Target, PTS N-acetylglucosamine transporter subunit IIBC from Clostridium: MKVRKYLIISHNKLAEGMKNTVEFFSGENKELYFINCYIDNEPVGEKLKRFIQKLNYGDELIIFTDLIGGSVNQEAIKLLGQDKIHVISGFNLALVLEVLLLDKDSKLDEEIPLIVEKARKNICYMNTYKFEVEDED

Starting nanobody (VHH), numbered sequentially along its chain: QVQLQESGGGLVQPGGSLRLSCAASGSIKGIIAMGWYRQAPGKQRELVAAITSGGNTYYADSVKGRFTISRDNAKNTVYLQMNSLKPEDTAVYYCTAFDVLTARYYWGQGTQVTVSS

Here is the predicted structure of the unmutated complex.
């Protein structure tokens, strides 16, 4: 049976912090994984390869990477030739939470671009942010 | 849209107990936290207790040990058990929910809690 899996991978412990924060809000998710890179001597590519080797045939994988163009992101995009692997750079909390809320039958190639666009809009310089008038209950 | 329906407020003597309920309905898939604020006359609204969908809780210092927040995921309902009530707990209590998909807080209509001899 196909399983959708989620990997957060980062320089240092950012990935662990994001997984913990996501689970603080949403509860434990057994398909949410993290990899902290550059905290030991193991190269990013080796950590990623070991994780990929544990996937079952037919699994979907969504990889969240930190800096676009950084070494973690560069290693992850080498996987884009493989079917059912999706890579996102520059994750934030709202992005990760929204991706985790997608229905398991959703088409990731259609939904992820929309979620990414929405997550970018949630990064605001609040000193000049203009609030919209809200409906009152 | 998220609708919040509160119940359980009322008049109680000092030392008594009340249980507030808040049922969420509508488009609730994105709710990641619910909680209770209170506002006494002439005072600012304050957060009393909160619970995440993952079950993690927060309490204001003034209510720790006396109030317990809990949730029933099947009913999309949050409860506030208020024990050992004091006159300073008198306020309108508002249920709230934060929805990550809309980036909005939703508020109930409020329920009056009065602690008086």

All structures and binding effects described here were computed, not measured.

Step 1 made Leu101Arg in the nanobody's CDR3 loop, and the variant was predicted to bind about as strongly as the starting design. Both side chains lay against target Glu98 and the target's own Leu101, and the backbone hydrogen bond to target Lys118 persisted. The added charge formed no salt bridge, and the starting design remained the current lead.

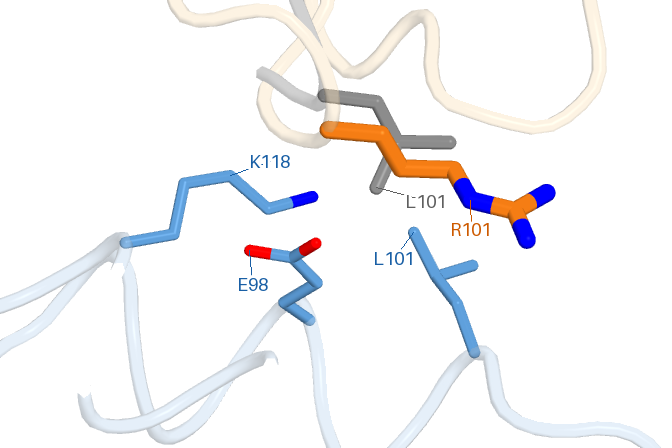
Leu101Arg is shown with the old side chain in gray, the new one in orange, and target Glu98, Leu101 and Lys118 in blue. These views use one predicted model apiece and draw its polar contacts as dashes; some don't hold up in repeat predictions, and the text doesn't count them.

Step 2 paired Lys29Asn in CDR1 with Thr52Glu in CDR2, a change predicted to hurt binding greatly. Lys29 had formed a salt bridge with target Asp103 and a hydrogen bond to the backbone of target Leu101. Thr52 had rested on target Phe24 and Phe25, hydrogen-bonding to the Phe24 backbone. The variant could not be placed reliably and was dropped. Losing the salt bridge or putting a carboxylate against aromatic rings could each have been responsible.

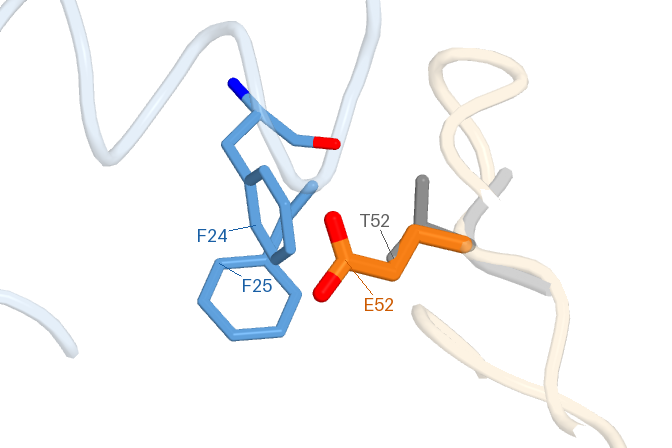
Thr52Glu is laid onto the earlier design's pose, beside target Phe24 and Phe25.

Step 3 tried Ser53Lys in CDR2, which on this prediction would leave binding about the same. Either residue hydrogen-bonded to target Phe25 backbone to backbone, an interaction that needs no particular side chain. The current lead stayed unchanged.

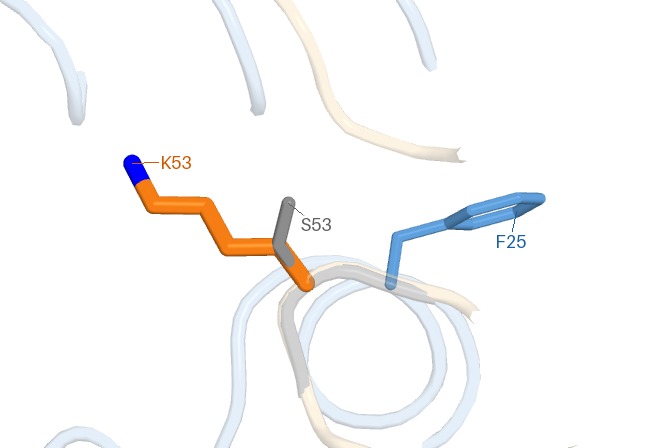
Ser53Lys is shown beside target Phe25.

Step 4 combined Ser53Lys, Leu101Arg and Ala103Tyr, and the variant was predicted to bind more strongly than the current lead. In CDR3, Ala103 had made no steady contact, whereas the larger tyrosine reached target Ala94, Lys118 and Asn122. The other two mutations kept the old contacts and had each been neutral alone, so the ring's added surface was the likeliest source of the gain. All three were carried forward.

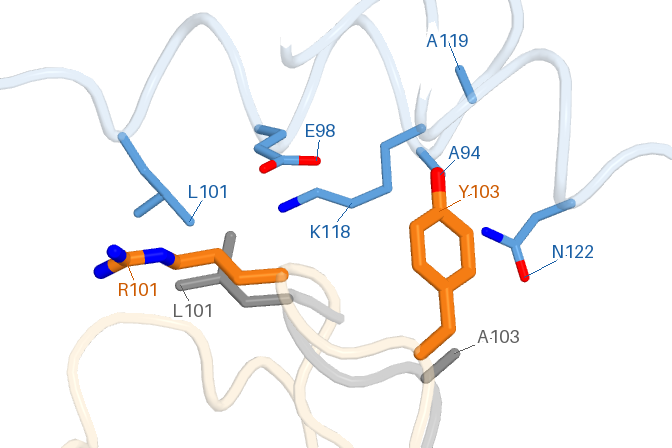
Leu101Arg and Ala103Tyr are shown with target Ala94, Glu98, Leu101, Lys118 and Asn122.

In step 5, Gly54His with Tyr103Phe was predicted to hurt binding severely. Gly54 in CDR2 had shared a backbone hydrogen bond with target Phe25, and histidine may have been too bulky there, while phenylalanine removed the hydroxyl of Tyr103. No trustworthy complex emerged to help separate these effects, and neither mutation was kept.

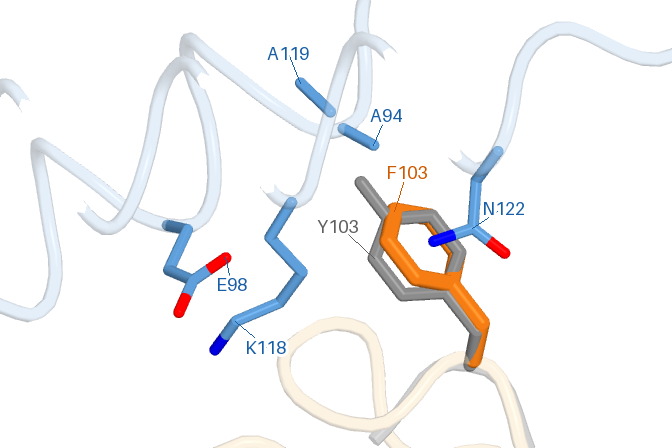
Tyr103Phe is shown with target Ala94, Glu98, Lys118, Ala119 and Asn122.

Step 6 introduced Thr52Trp and Arg101Ser, which on this prediction would make binding far weaker. The variant's placement was uncertain. Tryptophan plausibly overfilled the space threonine had occupied against target Phe24 and Phe25, and serine may have been too short to cover target Glu98 and Leu101. Both were discarded.

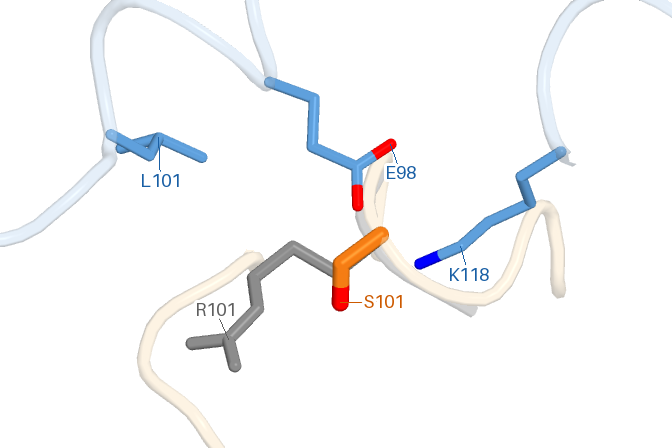
Arg101Ser is shown with target Glu98, Leu101 and Lys118.

Step 7 assessed Arg101Lys, and the variant was expected to bind about as strongly as the current lead. Lysine, also long and positively charged, preserved the contacts with target Glu98 and Leu101 and the backbone hydrogen bond to target Lys118. Arg101 stayed.

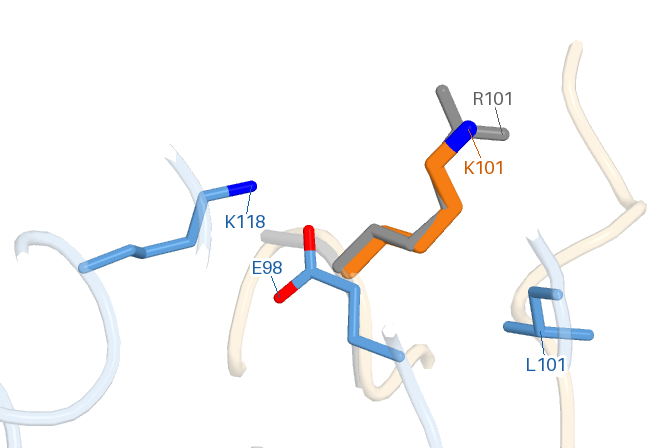
Arg101Lys is shown with target Glu98, Leu101 and Lys118.

In step 8, the combination of Gly30Ser, Gly54Tyr and Arg101Leu was predicted to hurt binding greatly and was dropped. Gly30 in CDR1 had only grazed target Leu101, and leucine had already been tolerated at binder position 101. Although the variant gave no dependable structure, suspicion fell on the large ring at position 54, where the binder's backbone had met target Phe25.

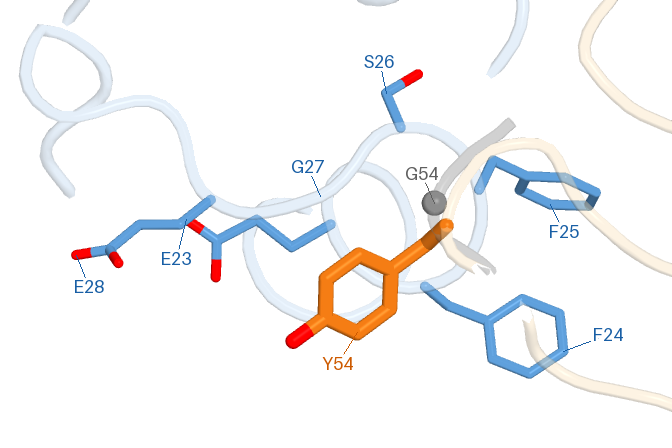
Gly54Tyr is shown beside the target stretch from Glu23 to Glu28.

Step 9 made Gly54Leu and Arg101Lys, which on this prediction would make binding far weaker. Again the complex could not be modelled with confidence. Because Arg101Lys alone had been neutral, the result pointed to Gly54Leu, probably through crowding of the backbone pairing with target Phe25. The current lead stood.

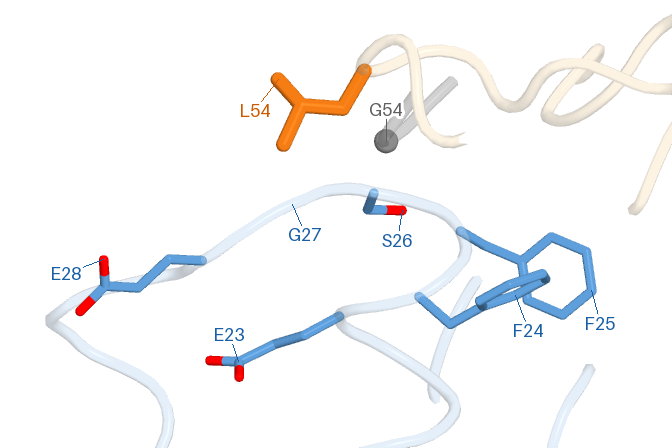
Gly54Leu is shown with target Phe24, Phe25, Ser26 and their neighbors.

Step 10 combined Gly30Tyr, Ile32Val and Tyr103Phe, and the variant was predicted to bind far less strongly than the current lead. Tyr30 gained contact with target Glu98 and Leu101, Val32 in CDR1 still touched target Phe25, and Phe103 kept the partners of Tyr103. Binder Arg101, however, lost contact with target Leu101 and sat near the like charge of target Lys118. These modest shifts did not clearly explain so large a loss, and the set was rejected.

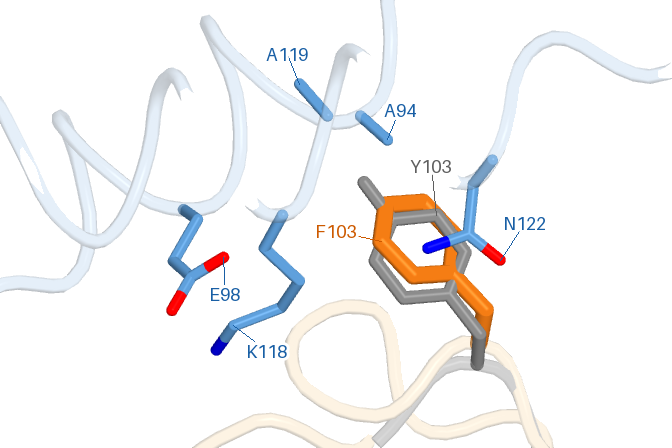
Tyr103Phe is shown among target Ala94, Glu98, Lys118, Ala119 and Asn122.

In step 11, Gly30Tyr alone was predicted to help binding. The ring lay across target Glu98 and Leu101, where glycine had offered almost nothing. Binder Arg101 gained salt bridges with target Glu98 and Glu111, and binder Lys53 met target Ser26, although Lys29 and Arg101 no longer leaned on target Leu101. Added surface and better charge pairing probably outweighed those losses. Tyr30 joined the current lead, and its success suggested that step 10 had suffered from Ile32Val, Tyr103Phe or both.

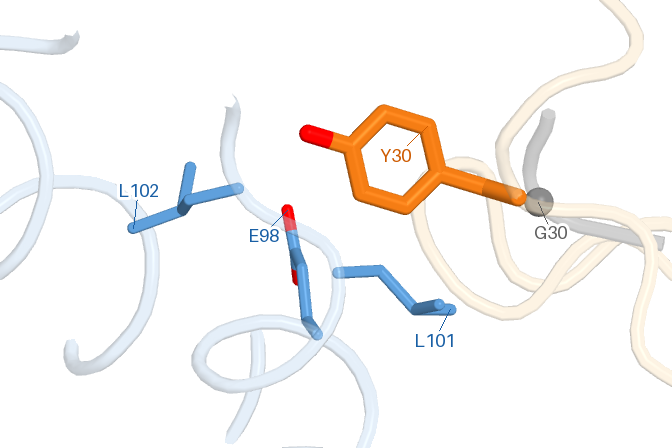
Gly30Tyr is shown with target Glu98, Leu101 and Leu102.

Step 12 made Ile28Thr, Tyr58Gly and Phe98Tyr, one in each CDR, which on this prediction would make binding stronger. None of these positions touched the target steadily before or after, so contacts did not explain the gain. All three were carried forward, with no way to credit any one.

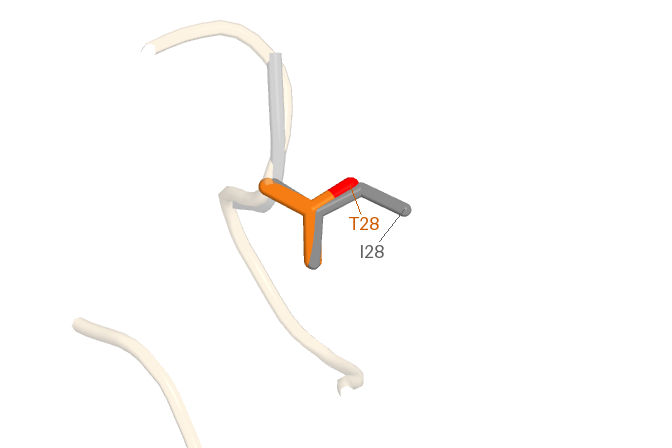
Ile28Thr is shown with no target residue close enough to be drawn.

Step 13 assessed Asn56Leu, Arg101Asn and Tyr103Phe, and the variant was computed to bind far less strongly than the current lead. In CDR2, Leu56 still touched target Phe24 but lacked asparagine's hydrogen bond to its backbone. Asn101 hydrogen-bonded to target Glu98 but gave up the salt bridges to Glu98 and Glu111, while Phe103 retained the ring contacts. The lost polar interactions offered a plausible explanation, though the mutations could not be separated. None was kept.

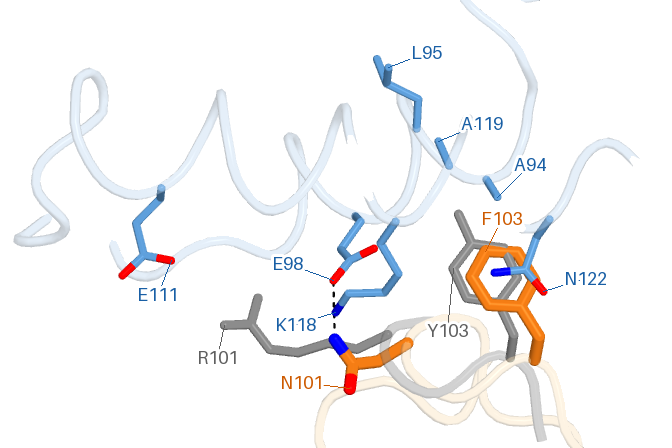
Tyr103Phe and Arg101Asn are shown with target Ala94, Glu98, Glu111, Lys118 and Asn122.

In step 14, Lys53Ser, Val100Ile and Arg101Leu together were predicted to hurt binding. Ser53 kept the backbone bond to target Phe25, and Ile100 in CDR3 covered target Ala94 and Leu97 as valine had. Leu101 in the binder could not form arginine's salt bridges, and packing was also lost between Lys29 and target Asp103 and between Tyr30 and target Glu98. The charge at position 101, dispensable in step 1, seemed to matter once it had acidic partners. The current lead was retained.

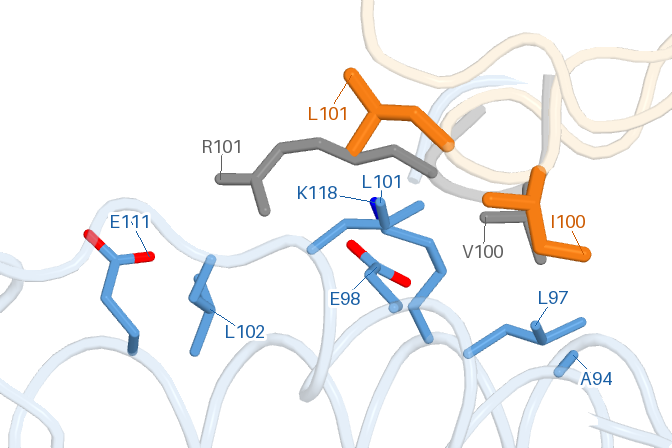
Arg101Leu and Val100Ile are shown with target Ala94, Leu97, Glu98, Glu111 and Lys118.

Step 15 paired Lys29Arg with Gly54Ala, which on this prediction would make binding stronger. Arg29 kept the salt bridge to target Asp103 and the hydrogen bond to the backbone of target Leu101, while losing contact with target Leu102. Ala54 preserved the backbone bond to target Phe25 and added contact with Ser26, so a methyl group apparently fitted where larger groups had not. Neither mutation was tested alone, and both entered the current lead.

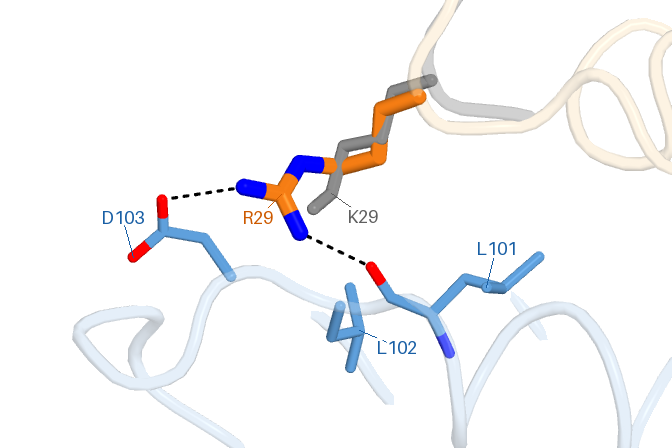
Lys29Arg is shown with target Leu101, Leu102 and Asp103.

Step 16 combined Arg29Lys, Tyr30Ser and Ile32Leu, and the variant was predicted to bind less strongly than the current lead. Lys29 and Ser30 merely brushed target Leu101, and the salt bridge to target Asp103 disappeared, as did those from binder Arg101 to target Glu98 and Glu111. Leu32 reached target Leu97 as well as Phe25, evidently without compensating. Since lysine had paired with Asp103 earlier, removing the Tyr30 ring may have loosened this whole region. The variant was set aside.

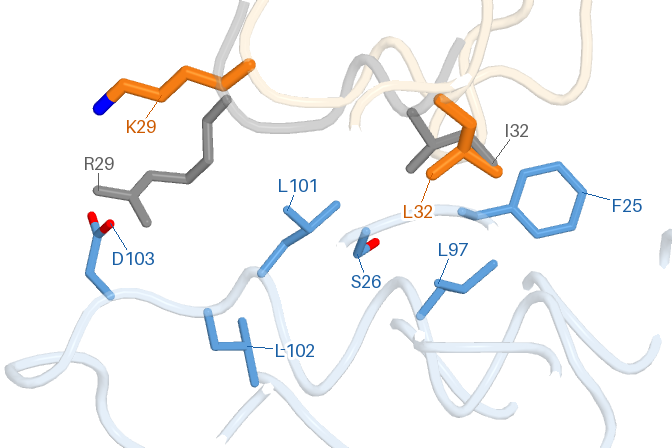
Arg29Lys and Ile32Leu are shown with target Phe25, Leu97, Leu101 and Asp103.

In step 17, the CDR3 mutations Arg101Val, Tyr103Ala and Tyr105Phe were predicted to hurt binding greatly. Val101 touched target Glu98 and Lys118 but lost the salt bridges and the backbone hydrogen bond. Ala103 scarcely reached target Asn122, and position 105 made no steady contact in either form. The losses at positions 101 and 103 were the likely cause, and none of the mutations was kept.

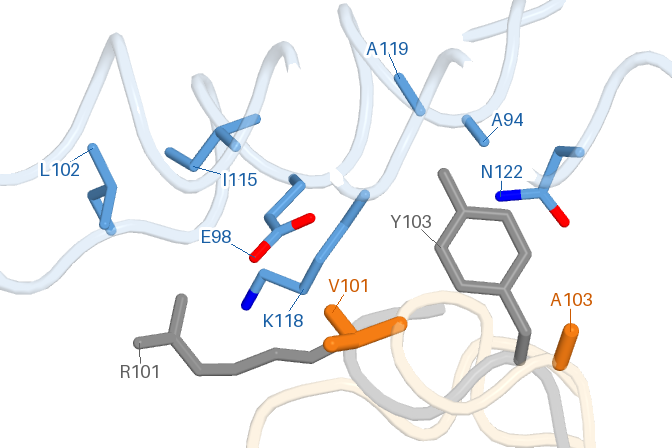
Arg101Val and Tyr103Ala are shown with target Ala94, Glu98, Lys118 and Asn122.

The best design was the one from step 15, predicted to bind far more strongly than the start through a confidently modelled interface. It carried Ile28Thr, Lys29Arg, Gly30Tyr, Ser53Lys, Gly54Ala, Tyr58Gly, Phe98Tyr, Leu101Arg and Ala103Tyr.

Final sequence: QVQLQESGGGLVQPGGSLRLSCAASGSTRYIIAMGWYRQAPGKQRELVAAITKAGNTGYADSVKGRFTISRDNAKNTVYLQMNSLKPEDTAVYYCTAYDVRTYRYYWGQGTQVTVSS

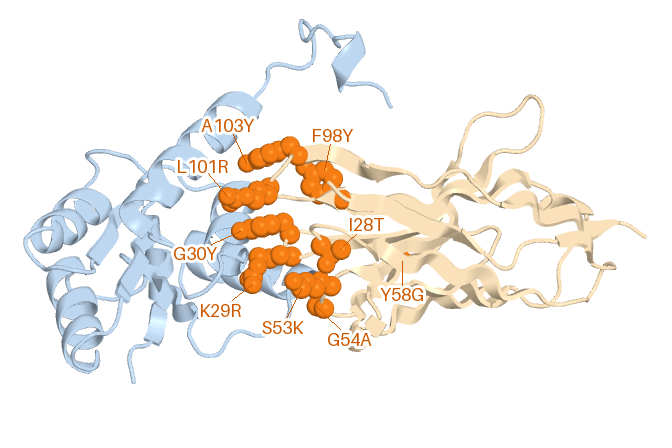
The whole final complex is shown with the target in pale blue, the binder in pale orange, and side chains that differ from the start as orange spheres.

Around target Phe24 and Phe25, the predictions favored a close-fitting CDR2 that hydrogen-bonded to the target backbone. This meant small polar side chains at binder positions 52 and 56, here threonine and asparagine, and alanine or glycine at 54, while 53 accepted serine or lysine. Binder Ile32 supplied hydrophobic contact with target Phe25, and Val100 did so with target Ala94 and Leu97.

Along the target helices, they favored tyrosine at binder position 30, over Glu98 and Leu101, and at 103, against Ala94, Lys118 and Asn122. Long positive side chains suited the target's acidic residues, with binder Arg29 facing Asp103 and, when Tyr30 was present, Arg101 able to reach Glu98 and Glu111.

The clearest thing to avoid was bulk at binder position 54. On evidence from combined mutations only, the predictions also disfavored an acidic or large residue at 52, losing the hydrogen bond at 56, removing the charge at 101 once it was paired, and replacing the tyrosine at 30 or 103, even with phenylalanine in the latter case.